Designing a minibinder for a charged site on a pyrophosphokinase

A surface that mixes acids, bases and exposed aromatic rings poses an awkward chemical problem. A binder has to cover the greasy patches while pairing with the charges, and a side chain that attracts one residue may repel its neighbor. The target here, 2-amino-4-hydroxy-6-hydroxymethyldihydropteridine pyrophosphokinase from Rhodobacterales, presented such a surface, much of it on loops.

Target sequence: MFFDKSHLVALGGNMPSAKGESVETLRAALDRIASSGCELLAVSRFYRTPCFPPGAGPDYVNAAARIACDAAPEAVLNLLHRVEAEFGRERVKRWGQRTLDLDLIGAGDAVLPDAATYQAWHDLAPDAQQSEAPDRLILPHPRMHERAFVLVPLADVAPEWRHPVLGRTVVEMRDALPDDALSEVVAL

Starting 67-residue minibinder: RLEILNEPLKEVLEELKEEGLEAEIESKSSEGNYLFADIKFKDGTRYRLEFEVDSSGDPYSLHARKL

Predicted starting complex, target first:
Amino acid sequence: MFFDKSHLVALGGNMPSAKGESVETLRAALDRIASSGCELLAVSRFYRTPCFPPGAGPDYVNAAARIACDAAPEAVLNLLHRVEAEFGRERVKRWGQRTLDLDLIGAGDAVLPDAATYQAWHDLAPDAQQSEAPDRLILPHPRMHERAFVLVPLADVAPEWRHPVLGRTVVEMRDALPDDALSEVVAL
Amino acid sequence: RLEILNEPLKEVLEELKEEGLEAEIESKSSEGNYLFADIKFKDGTRYRLEFEVDSSGDPYSLHARKL
Repeated sequence: MFFDKSHLVALGGNMPSAKGESVETLRAALDRIASSGCELLAVSRFYRTPCFPPGAGPDYVNAAARIACDAAPEAVLNLLHRVEAEFGRERVKRWGQRTLDLDLIGAGDAVLPDAATYQAWHDLAPDAQQSEAPDRLILPHPRMHERAFVLVPLADVAPEWRHPVLGRTVVEMRDALPDDALSEVVAL
Repeated sequence: RLEILNEPLKEVLEELKEEGLEAEIESKSSEGNYLFADIKFKDGTRYRLEFEVDSSGDPYSLHARKL
């Protein structure tokens, strides 16, 4: 079976770093990923999205990238975590202000831990728990299809990527979102 | 277990309260390495909080989405 090295990454942040404002911070993060043995295949436009909570701080800048890494998805995730740490995860508030967030969205047609477990987890009701520890990687990201701030930038770099479980492309998932959700994601 | 969420949620709620925003937790769940909590503000606005769990099993990062 041929190894698919293509990984989809979502980037975000709303606080400056030593590298500059959020756009400069996201670009520096992409450069750092590229210097770690991954290849940047495509980088989206940058988008402004509303902060959480509304009015509490600067709006977020979001982007997406398609990268090629000769590594398992867990190793790629660990790289993303290391890059986040390098960008000064010091916070005035632990959860409300983010210099840099990197998320692994998908890796080719991979379904982790496996298709049956993924589907069972996806179908759980609120307040239900998995039978296993929550530290097992789930891929594709379990909520990517609901998130305009992920799908809009992702459509710039992987419009035809097909969700291996949902069977829909990035563009189809994006276009299924409500217009008011899509209107909040504004190209810079 | 969803008990892993107790401390991070307390911290988020404390940070929100410092901004003058009070919220209640409506639900908690997990999927793989992600933990979720739905919260509701007094004005009825709802958000889903998402925490990623690191390799040690500790909540690591947070995203929030309006519901």

All structures and binding effects described here were predicted by computation, and none was measured in a laboratory. Each candidate was made from the working design, meaning the best one so far, and compared with it.

The first candidate, P59V, left predicted binding unchanged. The binder's loop proline had only grazed target R94 and W95. The valine variant could not be placed reliably on the target, so its contacts were unknown, and the proline stayed.

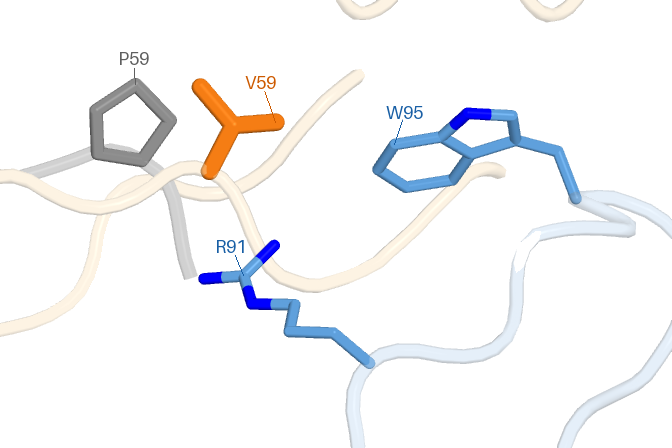
P59V is shown near target R91 and W95, with the old side chain in gray, the new one in orange and target residues in blue. The close-ups each come from a single predicted structure, whose polar contacts are dashed; the description keeps to bonds found in a majority of the models.

F36Y+Y60H also scored about level with the starting design. Binder F36, on the second strand, had rested against target P142 and R143, while the loop residue Y60 lay against target H81 and R89. The modelled arrangement was too uncertain to show what the replacements did, and neither was kept.

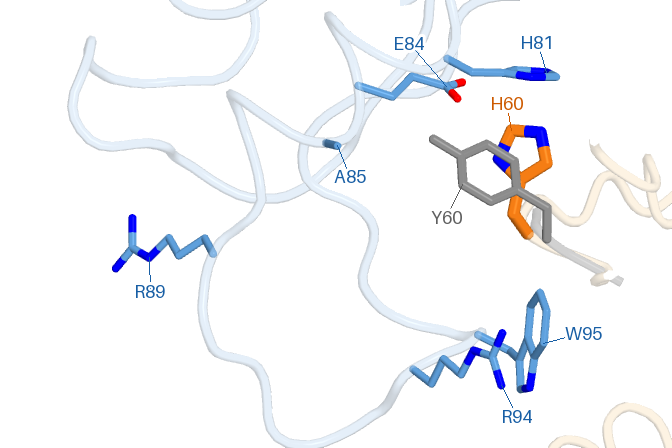
Y60H is shown with target H81, E84, R89 and W95.

L2S+E50S was a poorer predicted binder and was dropped. Binder L2 had contacted target D127 and Q129, and E50, on the third strand, had a hydrogen bond to target H141 and a salt bridge with R147. Serine may have been too short for either job, but without a dependable structure or separate tests, the cause remained open.

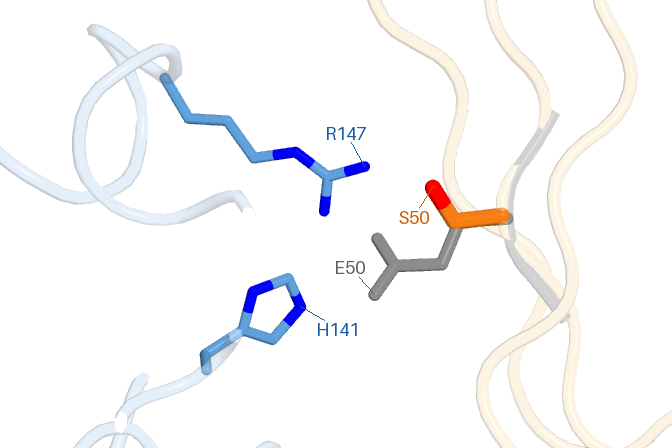
E50S is shown near target H141 and R147, with the variant laid onto the earlier design's pose.

With E19R+E52K, predicted affinity was higher. On the binder's third strand, E52 had hydrogen bonded to target H81 but sat close to the negative D103. Lysine instead formed salt bridges with target E84, D101 and D103 and a hydrogen bond to the L102 backbone. In the binder's helix, E19 had hardly reached the target, whereas arginine bonded to the backbone of target G55 and lay against A56. Placing a positive charge among acids was a plausible source of the gain, though either mutation could have contributed. Both entered the working design.

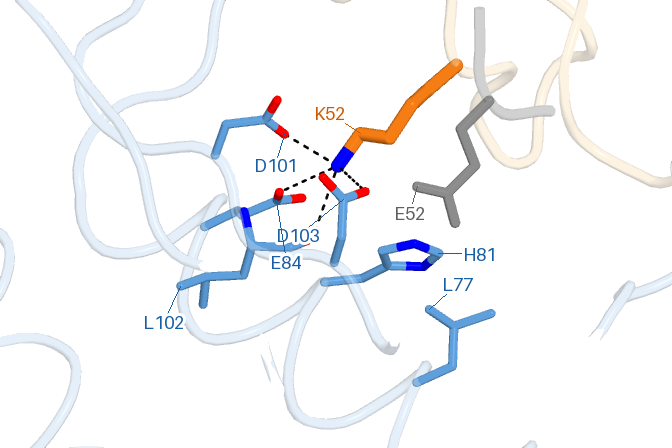
E52K is shown with target H81, E84, D101, L102 and D103.

R48E+Y60H improved predicted binding by a large margin. Binder R48, on the third strand, had paired with target E146 while sitting near the positive R143. Glutamate reversed that bargain, bridging to target R143 and R147 at the price of lying near E146. At binder position 60, histidine gave up the tyrosine's hydrogen bond to target E84 and only brushed R89 and W95. The contacts suggested that matching the arginine pair mattered most, although R48E was never tested alone. Both mutations were carried forward.

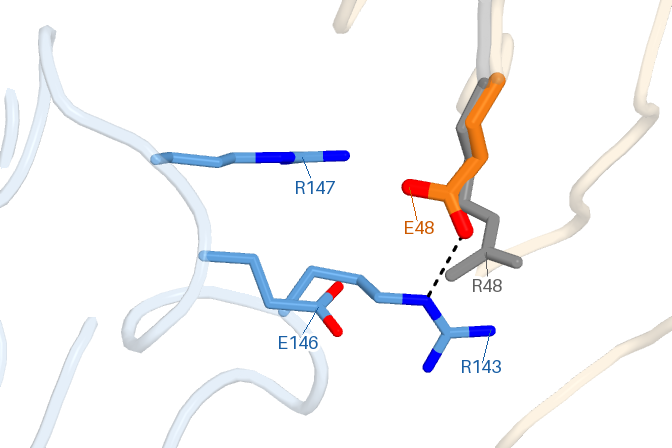
R48E is shown with target R143, E146 and R147.

E31W+F41M made no appreciable difference to predicted affinity. On the binder's first strand, tryptophan exchanged a salt bridge with target R143 and a hydrogen bond to H122 for packing against a patch including Y118, W121 and I138. Methionine lost the contact between binder F41 and target F52. New packing may have offset the losses, and the working design stayed as it was.

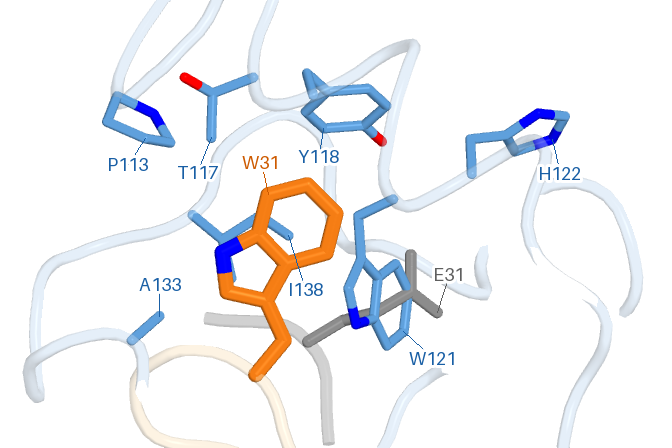
E31W is shown with target P113, Y118, W121, H122 and I138.

Predicted binding was likewise unchanged by E15L+K52R, which was not kept. In the binder's helix, leucine touched target P53 and W95 but could not replace the glutamate's hydrogen bond to the W95 backbone. Arginine preserved the lysine's salt bridges with target E84 and D103, though it approached the positive R89. Either base seemed able to serve this acidic patch.

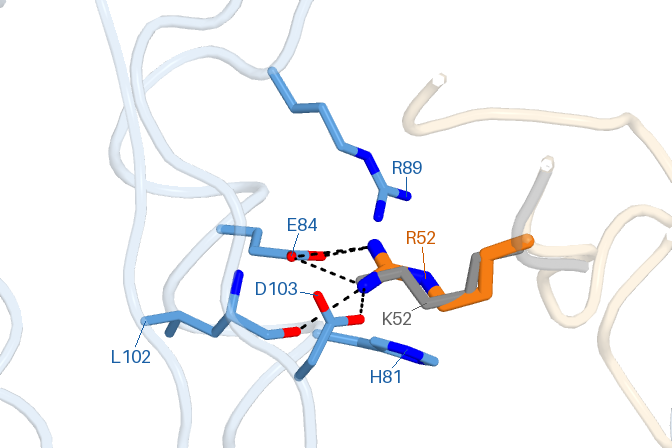
K52R is shown with target E84, R89, L102 and D103.

N33R+F36L scored below the working design and was set aside. In a binder loop, arginine lost the asparagine's hydrogen bond to the backbone of target I138 but reached L77 and H81. Leucine at binder position 36 scarcely met target R143, where phenylalanine had covered both P142 and R143. Losing that flat ring could have been costly, but this pair alone could not separate the two effects.

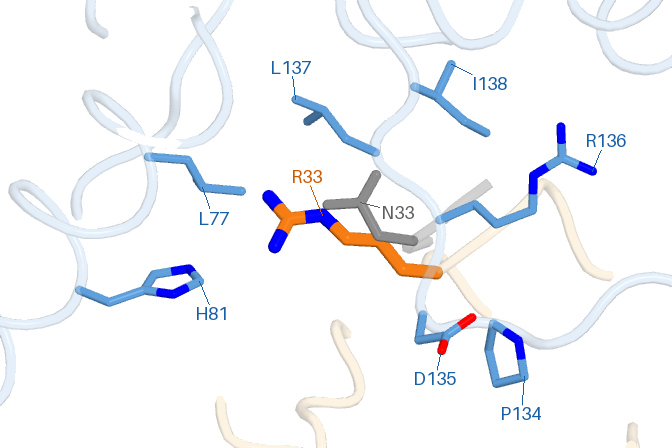
N33R is shown with target L77, H81 and P134 through I138.

For E48P+L62I, predicted affinity was far lower, and both were discarded. Proline removed the binder's salt bridges from position 48 to target R143 and R147, and its missing backbone NH generally suits a strand poorly. At binder loop position 62, isoleucine still met target W95 but lost the leucine's contact with F52 and its backbone hydrogen bond to R98. Either change could have accounted for the fall.

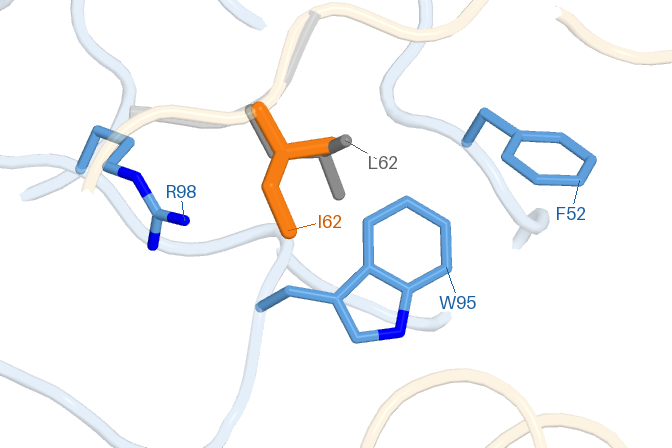
L62I is shown with target F52, W95 and R98.

R19Q+L35V was computed to be unfavorable and was not adopted. Glutamine lost the arginine's hydrogen bond to the backbone of target G55 and only skimmed that loop. Valine, on the binder's second strand, no longer held the leucine's contact with target P134. Both replacements were shorter, so lost reach was a reasonable explanation.

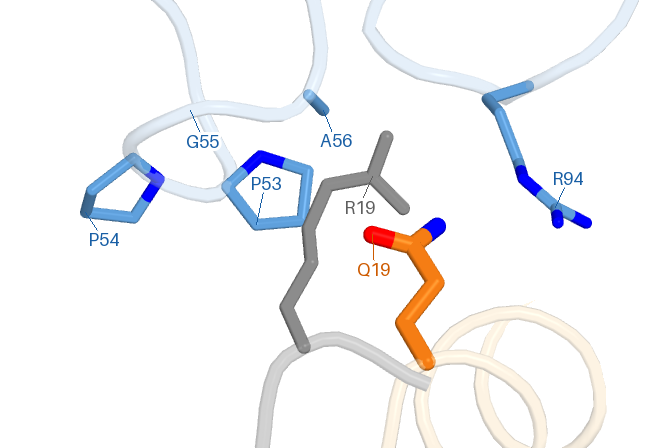
R19Q is shown with target P53 through A56 and R94.

E18T+R65Y came out about even in predicted binding. Threonine removed a salt bridge between the binder's helix and target R94. On the fourth strand, tyrosine replaced a salt bridge to target E146 with a hydrogen bond to its backbone, and lay against R147 without the arginine's like charge. These trades may have cancelled, and neither mutation was retained.

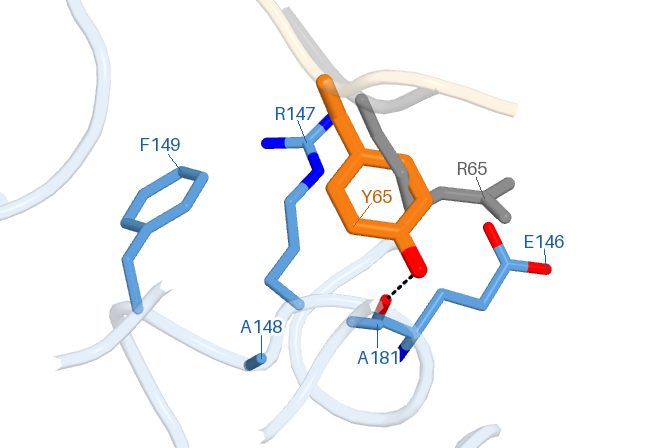
R65Y is shown with target E146, R147 and F149.

A64M reduced predicted binding. The alanine, on the binder's fourth strand, had sat against target F52, and methionine reached P53 as well. However, binder E11 and E15 lost contacts with target W95, and binder E18 lost its salt bridge to target R94. The extra bulk may have disturbed the seating of the helix, and alanine stayed.

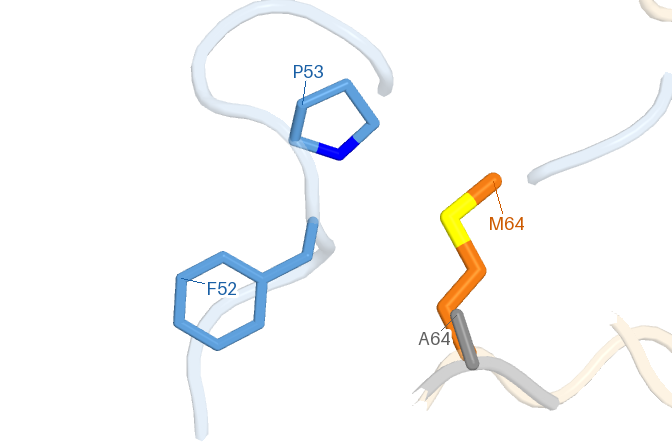
A64M is shown with target F52 and P53.

E15Y was computed to be neutral and was not kept. The binder's glutamate had lain against target R94 and W95 and bonded to the W95 backbone, while tyrosine made only glancing contacts. Binder L16 and L21 gained packing with target F52 and P53, respectively, which perhaps compensated.

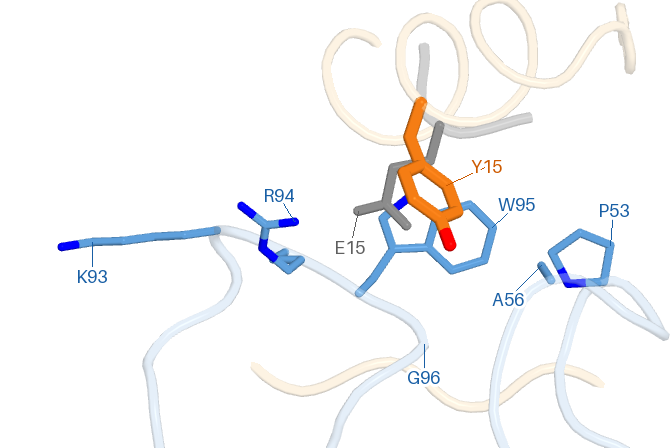
E15Y is shown with target P53, A56, R94 and W95.

N33R on its own scored above the working design and became part of it. The arginine kept the backbone pairing with target R136, reached L77, hydrogen bonded to H81 and formed a salt bridge with D103. A long, positive side chain apparently suited the edge of the acidic patch. Since N33R+F36L had been a poorer predicted binder from the same parent, this result pointed to F36L as the liability in that pair.

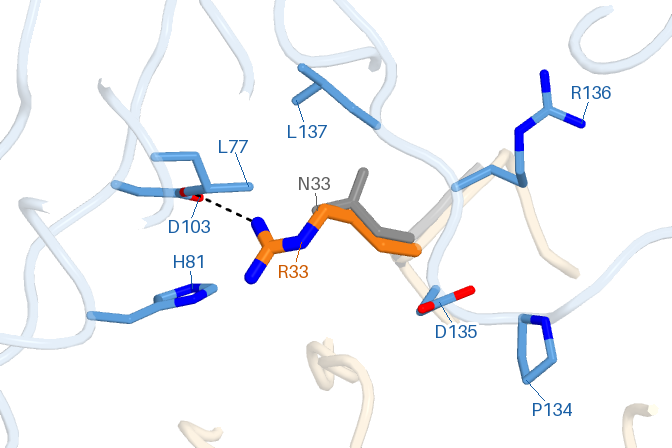
N33R is shown with target L77, H81, D103 and R136.

L62Q produced a far poorer predicted binder, so leucine remained. Glutamine lay against target D101, abandoning F52, W95 and the hydrogen bond from the binder backbone to R98. This single mutation showed how sensitive the position was. Isoleucine had also lost the F52 and R98 contacts, suggesting that leucine's shape mattered along with its nonpolar character.

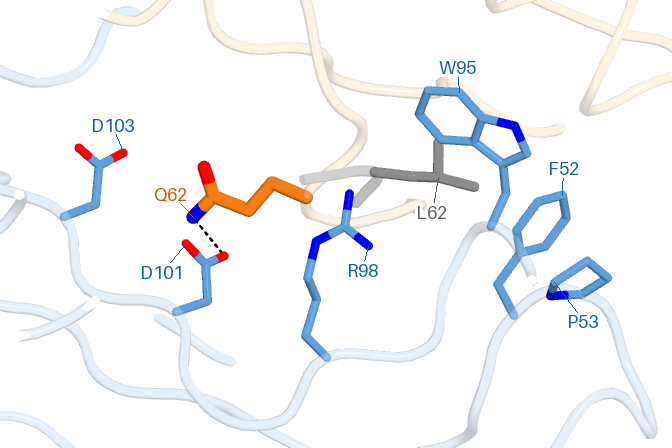
L62Q is shown with target F52, W95, R98 and D101.

With L21A+D54Y, predicted affinity held steady. Both positions lay in binder loops. Alanine lost contact with target P54, while tyrosine traded a salt bridge with target R89 for packing against H81, E84 and R89 and a hydrogen bond to E84. The broader contact brought no net benefit in this pairing, which was left behind.

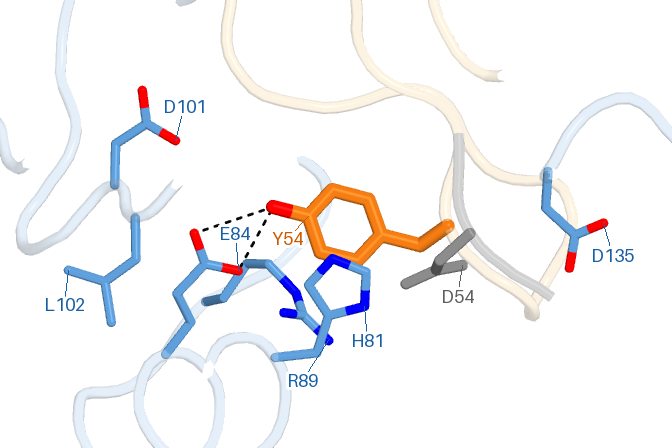
D54Y is shown with target H81, E84 and R89.

K28E left predicted binding essentially unchanged and was not adopted. Binder K28, on the first strand, had used its backbone to hydrogen bond with target D127, whereas glutamate only grazed P126. The contacts did not explain why losing those bonds cost so little.

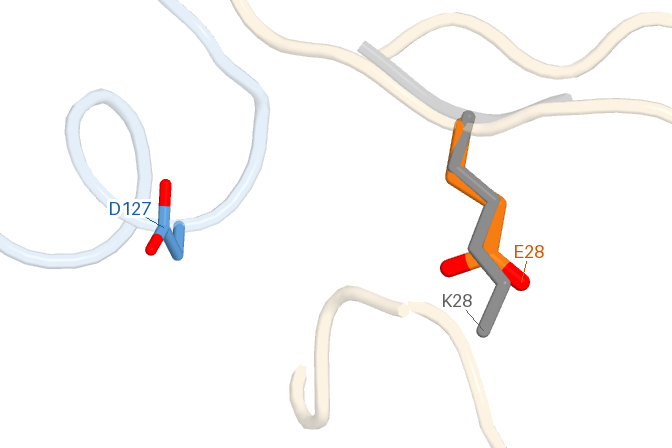
K28E is shown with target D127.

The best design overall carried E19R+N33R+R48E+E52K+Y60H. It was a far better predicted binder than the starting design, and its interface was modelled with confidence.

Final sequence: RLEILNEPLKEVLEELKERGLEAEIESKSSEGRYLFADIKFKDGTRYELEFKVDSSGDPHSLHARKL

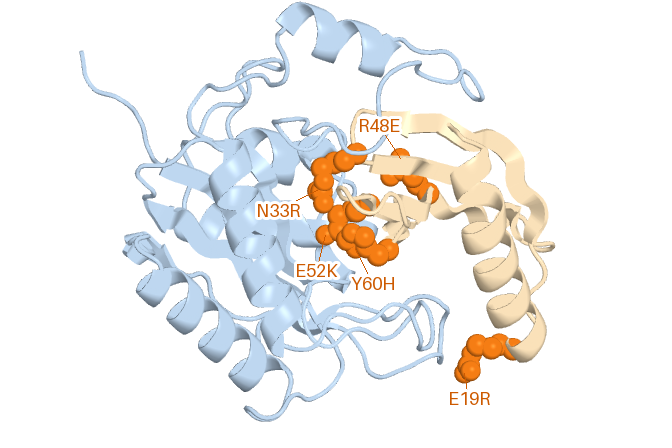
The whole final complex is shown with the target in pale blue, the binder in pale orange and the side chains that differ from the start as orange spheres.

The predictions favored a binder whose charges matched each local patch of the target. That meant arginine at binder position 33 and lysine or arginine at 52, facing the acids around target D103, with glutamates at binder positions 48 and 50 facing the region of target R143 and R147. Arginine at binder position 19 appeared useful for reaching the backbone around target G55. Of these choices, only the one at position 33 was tested alone.

The favored nonpolar contacts depended on fit: leucine at binder position 62 against target F52 and W95, phenylalanine at 36 against target P142 and R143, and a small alanine at 64 beside target F52. Binder positions 15, 28 and 59 tolerated the substitutions tried. The predictions argued against a polar residue at 62, extra bulk at 64 and loss of the ring at 36, and, less directly, against proline at 48 or shorter side chains at 2, 19, 35 and 50.